# Design review: a nanobody against a Streptomyces DUF2283 domain-containing protein

The site on this Streptomyces DUF2283 domain-containing protein posed a mixed chemical problem. Its strands presented tryptophans among acidic side chains, while the adjoining loops carried basic and small polar residues. A binder had to cover the aromatic surface without burying nearby charges unpartnered. All structures and outcomes described here, whether gains, losses or ties, were computed rather than measured.

Target sequence: MSMIKPIEVDWQQETGRLHIRYEHPDGRHTRTPAHRESVPARAVLDLDEDGRLLDADIKGLTPTVVRRLAPYSCSSVTENSGPGISLDADAAWLWLHLRKGPRDRQLRGDAHVLLDFRDGLLAEVTLTLHEARGRTAEMSG

Starting nanobody (VHH): QVQLVESGGGLVQAEGSLRLSCLVSGDIPDRFFLGWYRQAPGKQREFVARIESGGSADYADSVRGRFTISKDNSKKTLYLQMGSLQPEDTAVYYCRLLTFNEYWGQGTQVTVSS

Predicted complex (target, then binder):
Amino acid sequence: MSMIKPIEVDWQQETGRLHIRYEHPDGRHTRTPAHRESVPARAVLDLDEDGRLLDADIKGLTPTVVRRLAPYSCSSVTENSGPGISLDADAAWLWLHLRKGPRDRQLRGDAHVLLDFRDGLLAEVTLTLHEARGRTAEMSG
Amino acid sequence: QVQLVESGGGLVQAEGSLRLSCLVSGDIPDRFFLGWYRQAPGKQREFVARIESGGSADYADSVRGRFTISKDNSKKTLYLQMGSLQPEDTAVYYCRLLTFNEYWGQGTQVTVSS
């Protein structure tokens, strides 16, 4: 269960919806019913100049959601050229890092997060940002 | 490439104060999280505080109101101001930087005596 890569990342700015589908390491899609976790949260989304999503930071997750995601937390990413999940279970916090790149703007607000697990593996993440108002991202440094 | 160096630990009396520093060397991207974690002997490492690149901070319940996390971007330094220290705060404190990669410092010992 060391690595899960998304096979589809779709960000729809007009609806404030992010959809991520994951490919399991063995390449098999399960036929068993999905286990779903649904939570309200707050999200911060960073975009590049082409409107592509770079990462999403999600706060306010319930303890149940945090426990479900703990096995997927990446604590030793040495070749981070791909998407991943970083999690701080004590802080009820999740960081979806999708791609590297220059930041152009940041969207933040209340969100609804749906997490789908199949055979105990994270299969899909759907995030809906209720009030997708943006600010131009500022570079630090 | 990136290195984190903690300092400021030591022995302090209960109810005392201490300020930890973490110097970050190397290139830091625009989006990052910096945090403090601690580990007492025989226990699991636990979250203390985190600050994100834009300045928003979060705290563990056990330290809220007593500890303050901050950063100085020009000095590339993360701080933890610890007040009202108790013996239960005795631990090795670690600085953590999270970008696309995860980096940890070597830790600094904090000992709170009665």

Residues are numbered sequentially along each chain, without an antibody numbering scheme.

At the start, binder F33, R50 and L98 lay against target W93, with F33 and L98 also reaching target W95. Binder R31 formed salt bridges with target D46, D55 and D57, while binder Y37 and R50 engaged target D88. A script chose the changes, applying each round to the best design so far, called the working design.

## 1. F100->R

The binder change F100->R, in CDR3, ranked worse than the starting design. The phenylalanine had rested against target H97, L98, R99 and K100, and the variant could not be placed reliably. Trading a neutral ring for a positive charge beside that basic stretch may have been costly in this setting. The change was dropped.

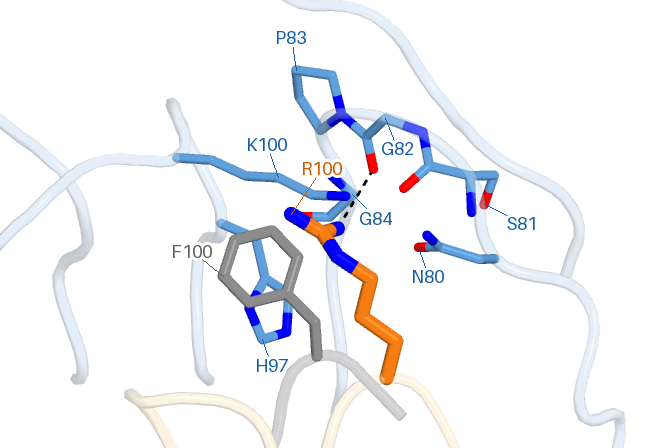
F100->R near target H97 and K100, with the old side chain gray, the new one orange and target residues blue. Here and below, any dashes link polar atoms that lie close in one sampled model; a bond that most other predictions lack is treated as absent in the text.

## 2. T99->M

T99->M, also in CDR3, ranked lower and was not kept. The threonine had only grazed target W95. Methionine offered a longer, more hydrophobic side chain, but the variant had no dependable binding geometry, and the contacts did not explain the loss.

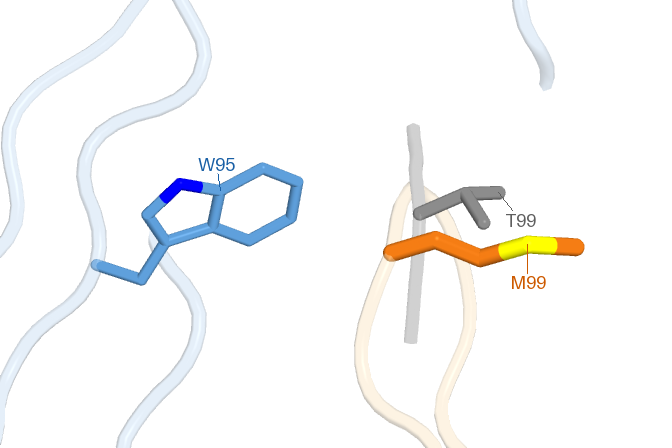
T99->M beside target W95.

## 3. D30->Q, R50->I, D58->E and F100->T

Together, D30->Q, R50->I, D58->E and F100->T were computed to be unfavorable, so the starting design stayed. In CDR2, binder R50 had paired with target D88 and binder D58 with target K59, while D30 in CDR1 made only marginal contact. Isoleucine could not replace the arginine's charge, and threonine offered less surface than binder F100. Either loss might have mattered, but the variant's placement was uncertain and neither was isolated.

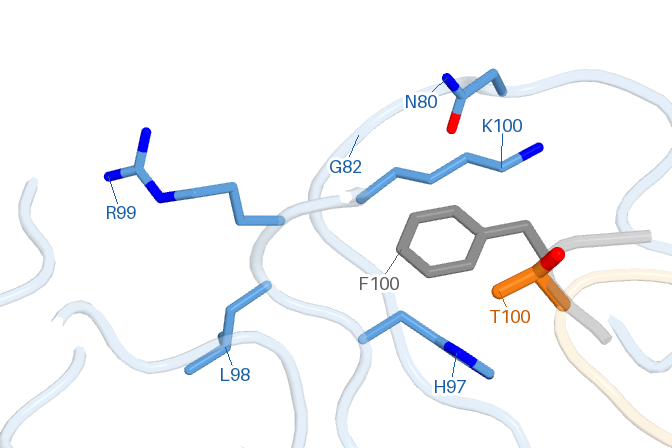
F100->T with target H97, L98, R99 and K100.

## 4. R31->K, F33->I, R50->D and F100->E

The variant carrying R31->K, F33->I, R50->D and F100->E ranked far worse and was discarded. No convincing complex emerged. The changes altered the CDR1 residues facing the target's aspartates and tryptophans, and put an acid where binder R50 had paired with target D88. Charge repulsion and lost aromatic packing were plausible causes, though their shares could not be separated.

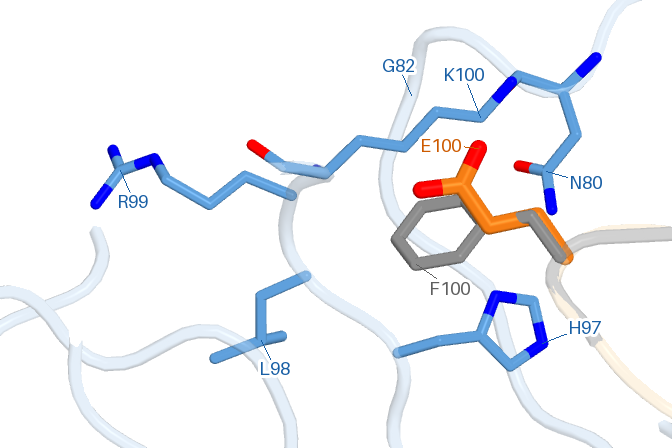
F100->E, overlaid on the earlier design's pose, near target H97, R99 and K100.

## 5. N101->G

With N101->G in CDR3, the nanobody was predicted to bind worse, and the working design stood. The asparagine had only brushed target V77, so lost contact explained little. Glycine may have loosened the loop, but there was no reliable model of the complex in which to check this.

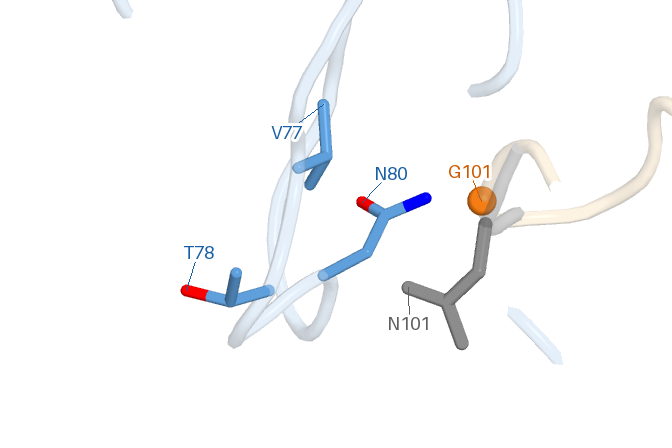
N101->G, laid onto the earlier design's pose, with target V77, T78 and N80.

## 6. F33->L, R50->Q, S56->A and F100->Y

Combining F33->L, R50->Q, S56->A and F100->Y gave a far lower ranking, and none was retained. Binder S56 had made no lasting contact, whereas binder F33 and R50 both lay on target W93. The variant found no well-defined position. Losing the ring at 33 and the charge that paired with target D88 seemed the likeliest costs.

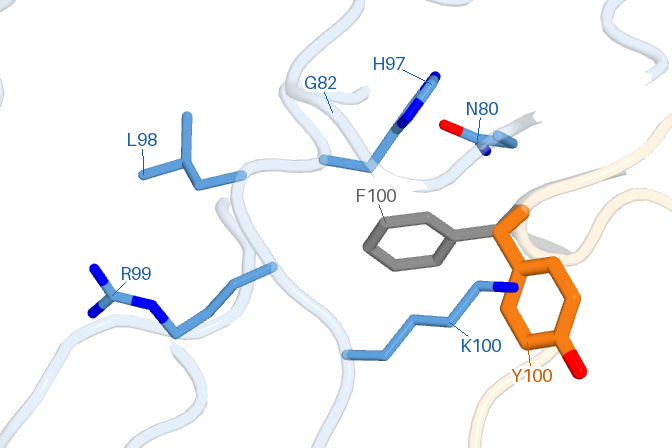
F100->Y, superimposed on the earlier design's pose, beside target H97, L98, R99 and K100.

## 7. G54->T, T99->M, F100->R and E102->S

The set G54->T, T99->M, F100->R and E102->S ranked better and became the working design. Binder R100 left the stretch that phenylalanine had covered, lying against target C74 and hydrogen bonding to the backbone of target G82, while its own backbone bonded to target S86. The other new residues made light contact: M99 with target S86, W95 and H97, S102 with target S75, and T54 with target R108.

Elsewhere, binder E52 gained a salt bridge to target R108. Binder D58 lost its bridge to target K59, and binder F33 and L98 lost packing on target D57 and W95, respectively. F100->R and T99->M had each ranked worse alone, so their effect appeared to depend on their neighbors, perhaps through a rearranged CDR3. No single change could take the credit.

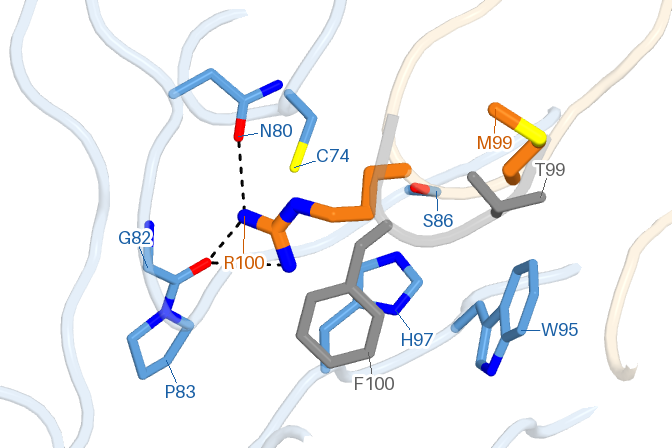
F100->R and T99->M among target C74, G82, S86, W95 and H97.

## 8. R31->S, F33->Y, R50->M and R100->F

R31->S, F33->Y, R50->M and the reversion R100->F were computed to be strongly unfavorable and were set aside. Serine could not reproduce the salt bridges from binder R31 to target D46 and D57, nor could phenylalanine supply the side-chain hydrogen bond to target G82. Binder positions 33 and 50, both on target W93, changed too. With no trustworthy pose, the cause remained unresolved.

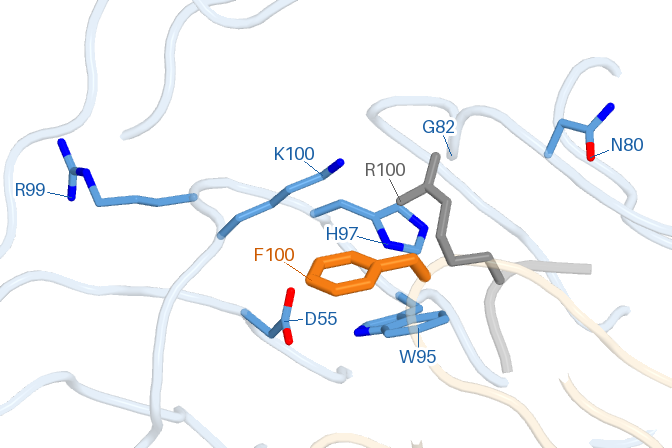
R100->F near target G82, W95, H97 and K100.

## 9. F32->Y, T54->A, L98->I and N101->G

A higher ranking followed F32->Y, T54->A, L98->I and N101->G, and all were carried forward. Binder I98 packed against both target W93 and W95, where leucine had met target S86 and W93. Binder G101 gave up a hydrogen bond that asparagine had by then formed with target N80, and skimmed target C74, S76 and V77. Binder Y32 and A54 lightly touched target W95 and R103, respectively.

Binder R31 lost its bridges to target D46 and D57 and its contact with W95, instead packing against target D46 and L54 and bonding to the backbone of target G101. Better coverage of the tryptophans by the branched isoleucine may have helped, but was not tested alone. N101->G, unfavorable in round 5, was at least tolerated here.

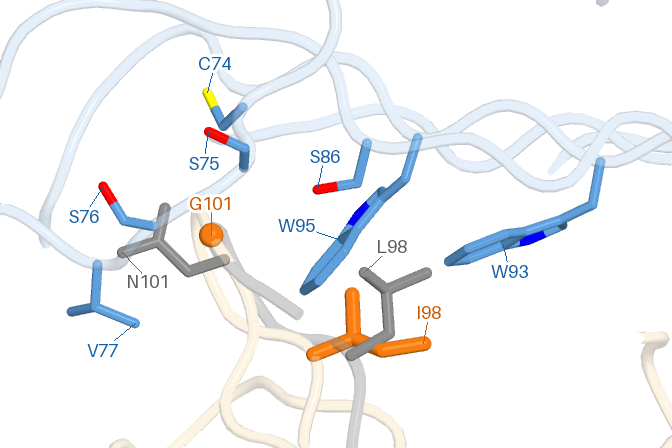
L98->I and N101->G with target C74, V77, W93 and W95.

## 10. F33->L

On its own, F33->L ranked far worse, so phenylalanine stayed. Its ring had spanned target D57, W93 and W95, and the leucine variant could not be positioned with confidence. Since leucine is also hydrophobic, the result suggested that this CDR1 position needed the breadth or flatness of the ring.

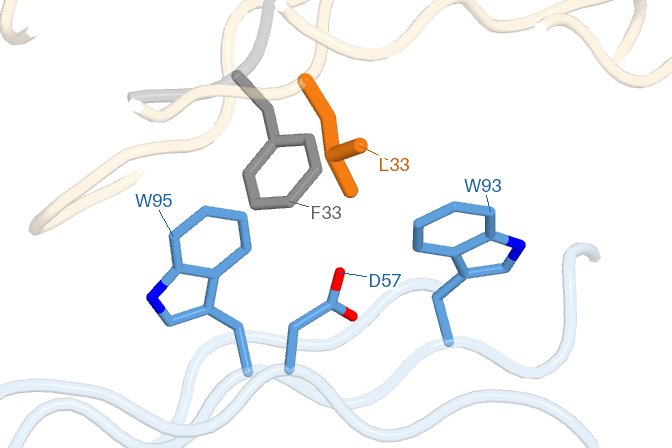
F33->L against target D57, W93 and W95.

## 11. D30->E

D30->E in CDR1 left the ranking essentially unchanged and was not adopted. Aspartate had grazed target P102 and R103, and the longer glutamate packed against R103 without forming a salt bridge. Binder R31 regained its bridges to target D46 and D57 but lost its contacts with target L54 and G101. These exchanges may have roughly cancelled.

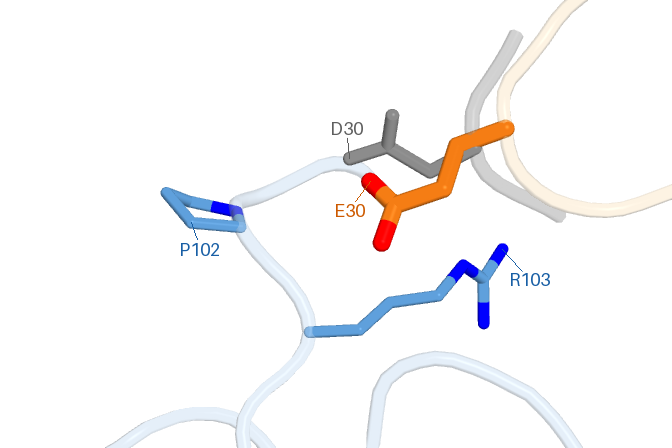
D30->E beside target P102 and R103.

## 12. S53->D

The S53->D variant was predicted to bind better and became the working design. In CDR2, serine had scarcely reached target R103, whereas aspartate formed a salt bridge with it. Because the change came alone, the gain belonged to it, plausibly through that charge pairing. New CDR3 contacts may have contributed: the backbone of binder M99 bonded to target S86, binder R100 packed against target C74, and binder S102 made a backbone-to-backbone hydrogen bond with target S75.

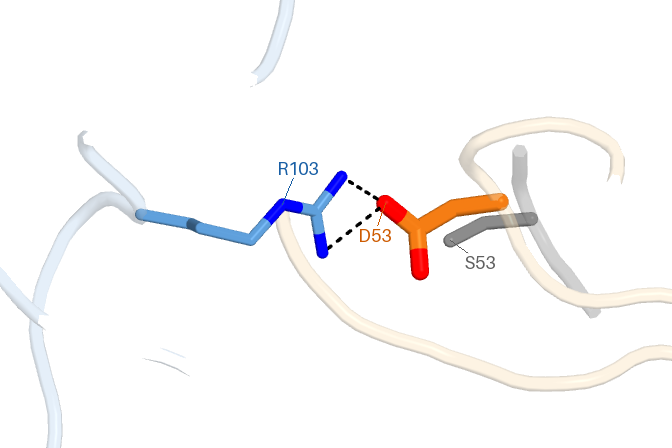
S53->D next to target R103.

## 13. Y32->R, R96->M, G101->K and S102->R

Y32->R, R96->M, G101->K and S102->R together ranked far lower and were rejected. Methionine removed the charge with which binder R96 had paired with target D88. Long, basic side chains also replaced the small binder residues 101 and 102 beside the target loop around S75. A lost salt bridge and crowding were both reasonable inferences, though the variant's binding mode was undetermined.

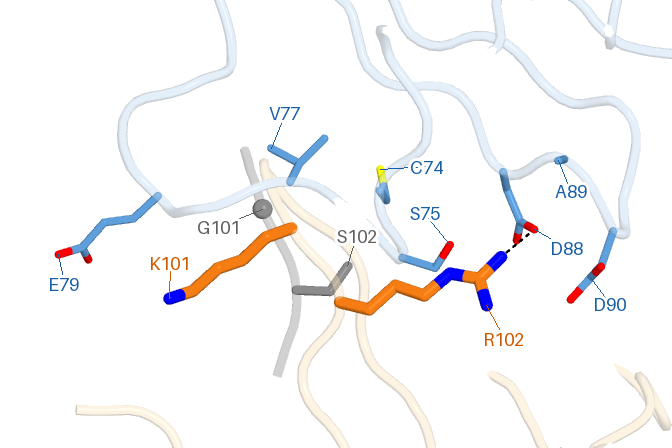
S102->R and G101->K near target C74, S75, V77 and D88.

## 14. F33->N, E52->I, S56->R and I98->K

The changes F33->N, E52->I, S56->R and I98->K were computed to be highly unfavorable, leaving the working design in place. Binder F33 and I98 had covered target W93 and W95, a role poorly suited to polar or charged replacements. Isoleucine also could not keep the hydrogen bond and salt bridge from binder E52 to target Q106 and R108. No credible complex was obtained, and the effects could not be told apart.

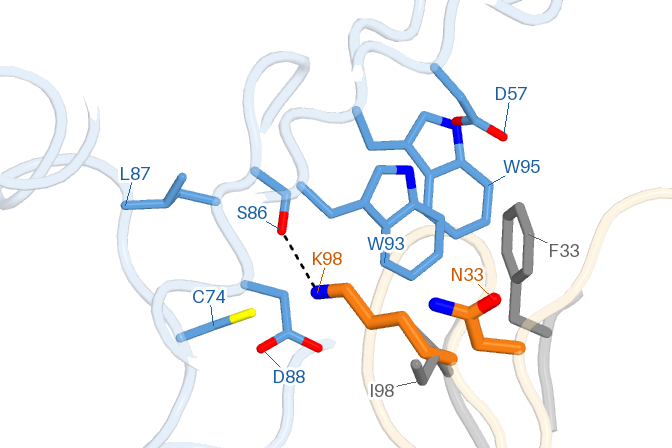
I98->K and F33->N with target D57, S86, W93 and W95.

## 15. S102->D

The single CDR3 change S102->D ranked far worse and was not kept. The backbone hydrogen bond to target S75 disappeared, and aspartate made no stable contact in its place. Binder R31 also lost its bonds to the backbone of target R99 and G101, regaining a bridge to target D46 but sitting near the like charge of target R103. A backbone bond does not itself require serine, so aspartate probably acted indirectly, through loop shape or the cost of shedding water.

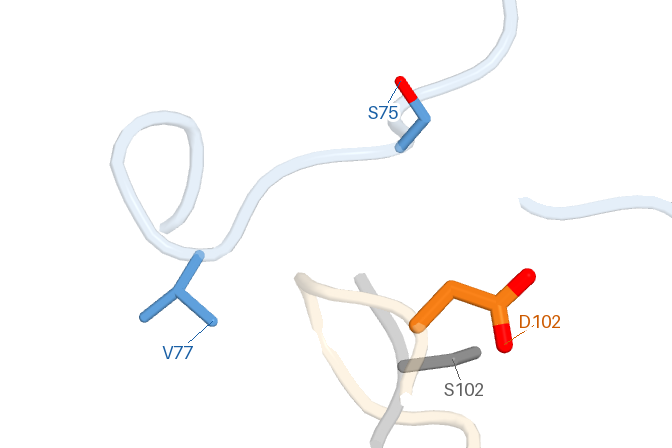
S102->D beside target S75 and V77.

## 16. F33->V

With F33->V, the nanobody was predicted to bind far worse, and the change was discarded. Valine still met target W93 but no longer packed against target D57 or W95. The binder shifted, and its R31 lost contact with target L54 and the backbone of target R99 and G101. As with leucine, a smaller aliphatic side chain seemed unable to replace the ring.

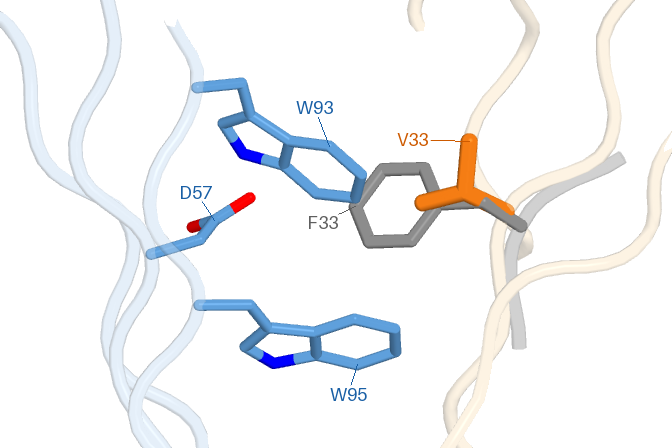
F33->V with target D57, W93 and W95.

## The resulting design

The best design overall came from round 12. It ranked far better than the start and had a confidently predicted interface, carrying F32->Y, S53->D, G54->A, L98->I, T99->M, F100->R, N101->G and E102->S.

Final sequence: QVQLVESGGGLVQAEGSLRLSCLVSGDIPDRYFLGWYRQAPGKQREFVARIEDAGSADYADSVRGRFTISKDNSKKTLYLQMGSLQPEDTAVYYCRLIMRGSYWGQGTQVTVSS

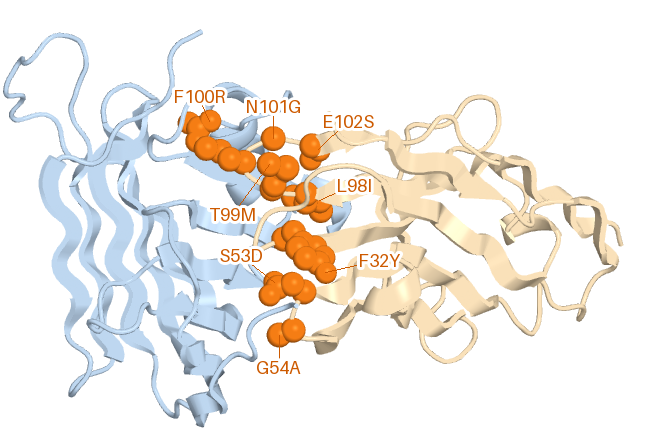
The whole final complex, with the target pale blue, the binder pale orange and side chains that differ from the start as orange spheres.

## What this target wants from a binder

The predictions favored hydrophobic cover over target W93 and W95, supplied by binder F33 and I98. The evidence was strongest for phenylalanine at 33, where leucine and valine each caused a large loss alone.

Around that center they favored complementary charges: binder R31 with target D55, binder R50 and R96 with target D88, and binder E52 and D53 with target R108 and R103, respectively. Only D53 was supported by an isolated change. Framework Y37 added a hydrogen bond to target D88.

In CDR3, the favored arrangement relied on hydrogen bonds involving backbone, from binder M99 to target S86, binder R100 to target G82 and P83, and binder S102 to target S75. These positions are best varied together, since M99, R100 and G101 each ranked worse alone in the starting nanobody. The predictions argued against smaller aliphatic residues at binder position 33 and aspartate at 102. Less directly, they also argued against removing the arginines that faced the target's aspartates or placing bulky, basic residues at binder positions 101 and 102.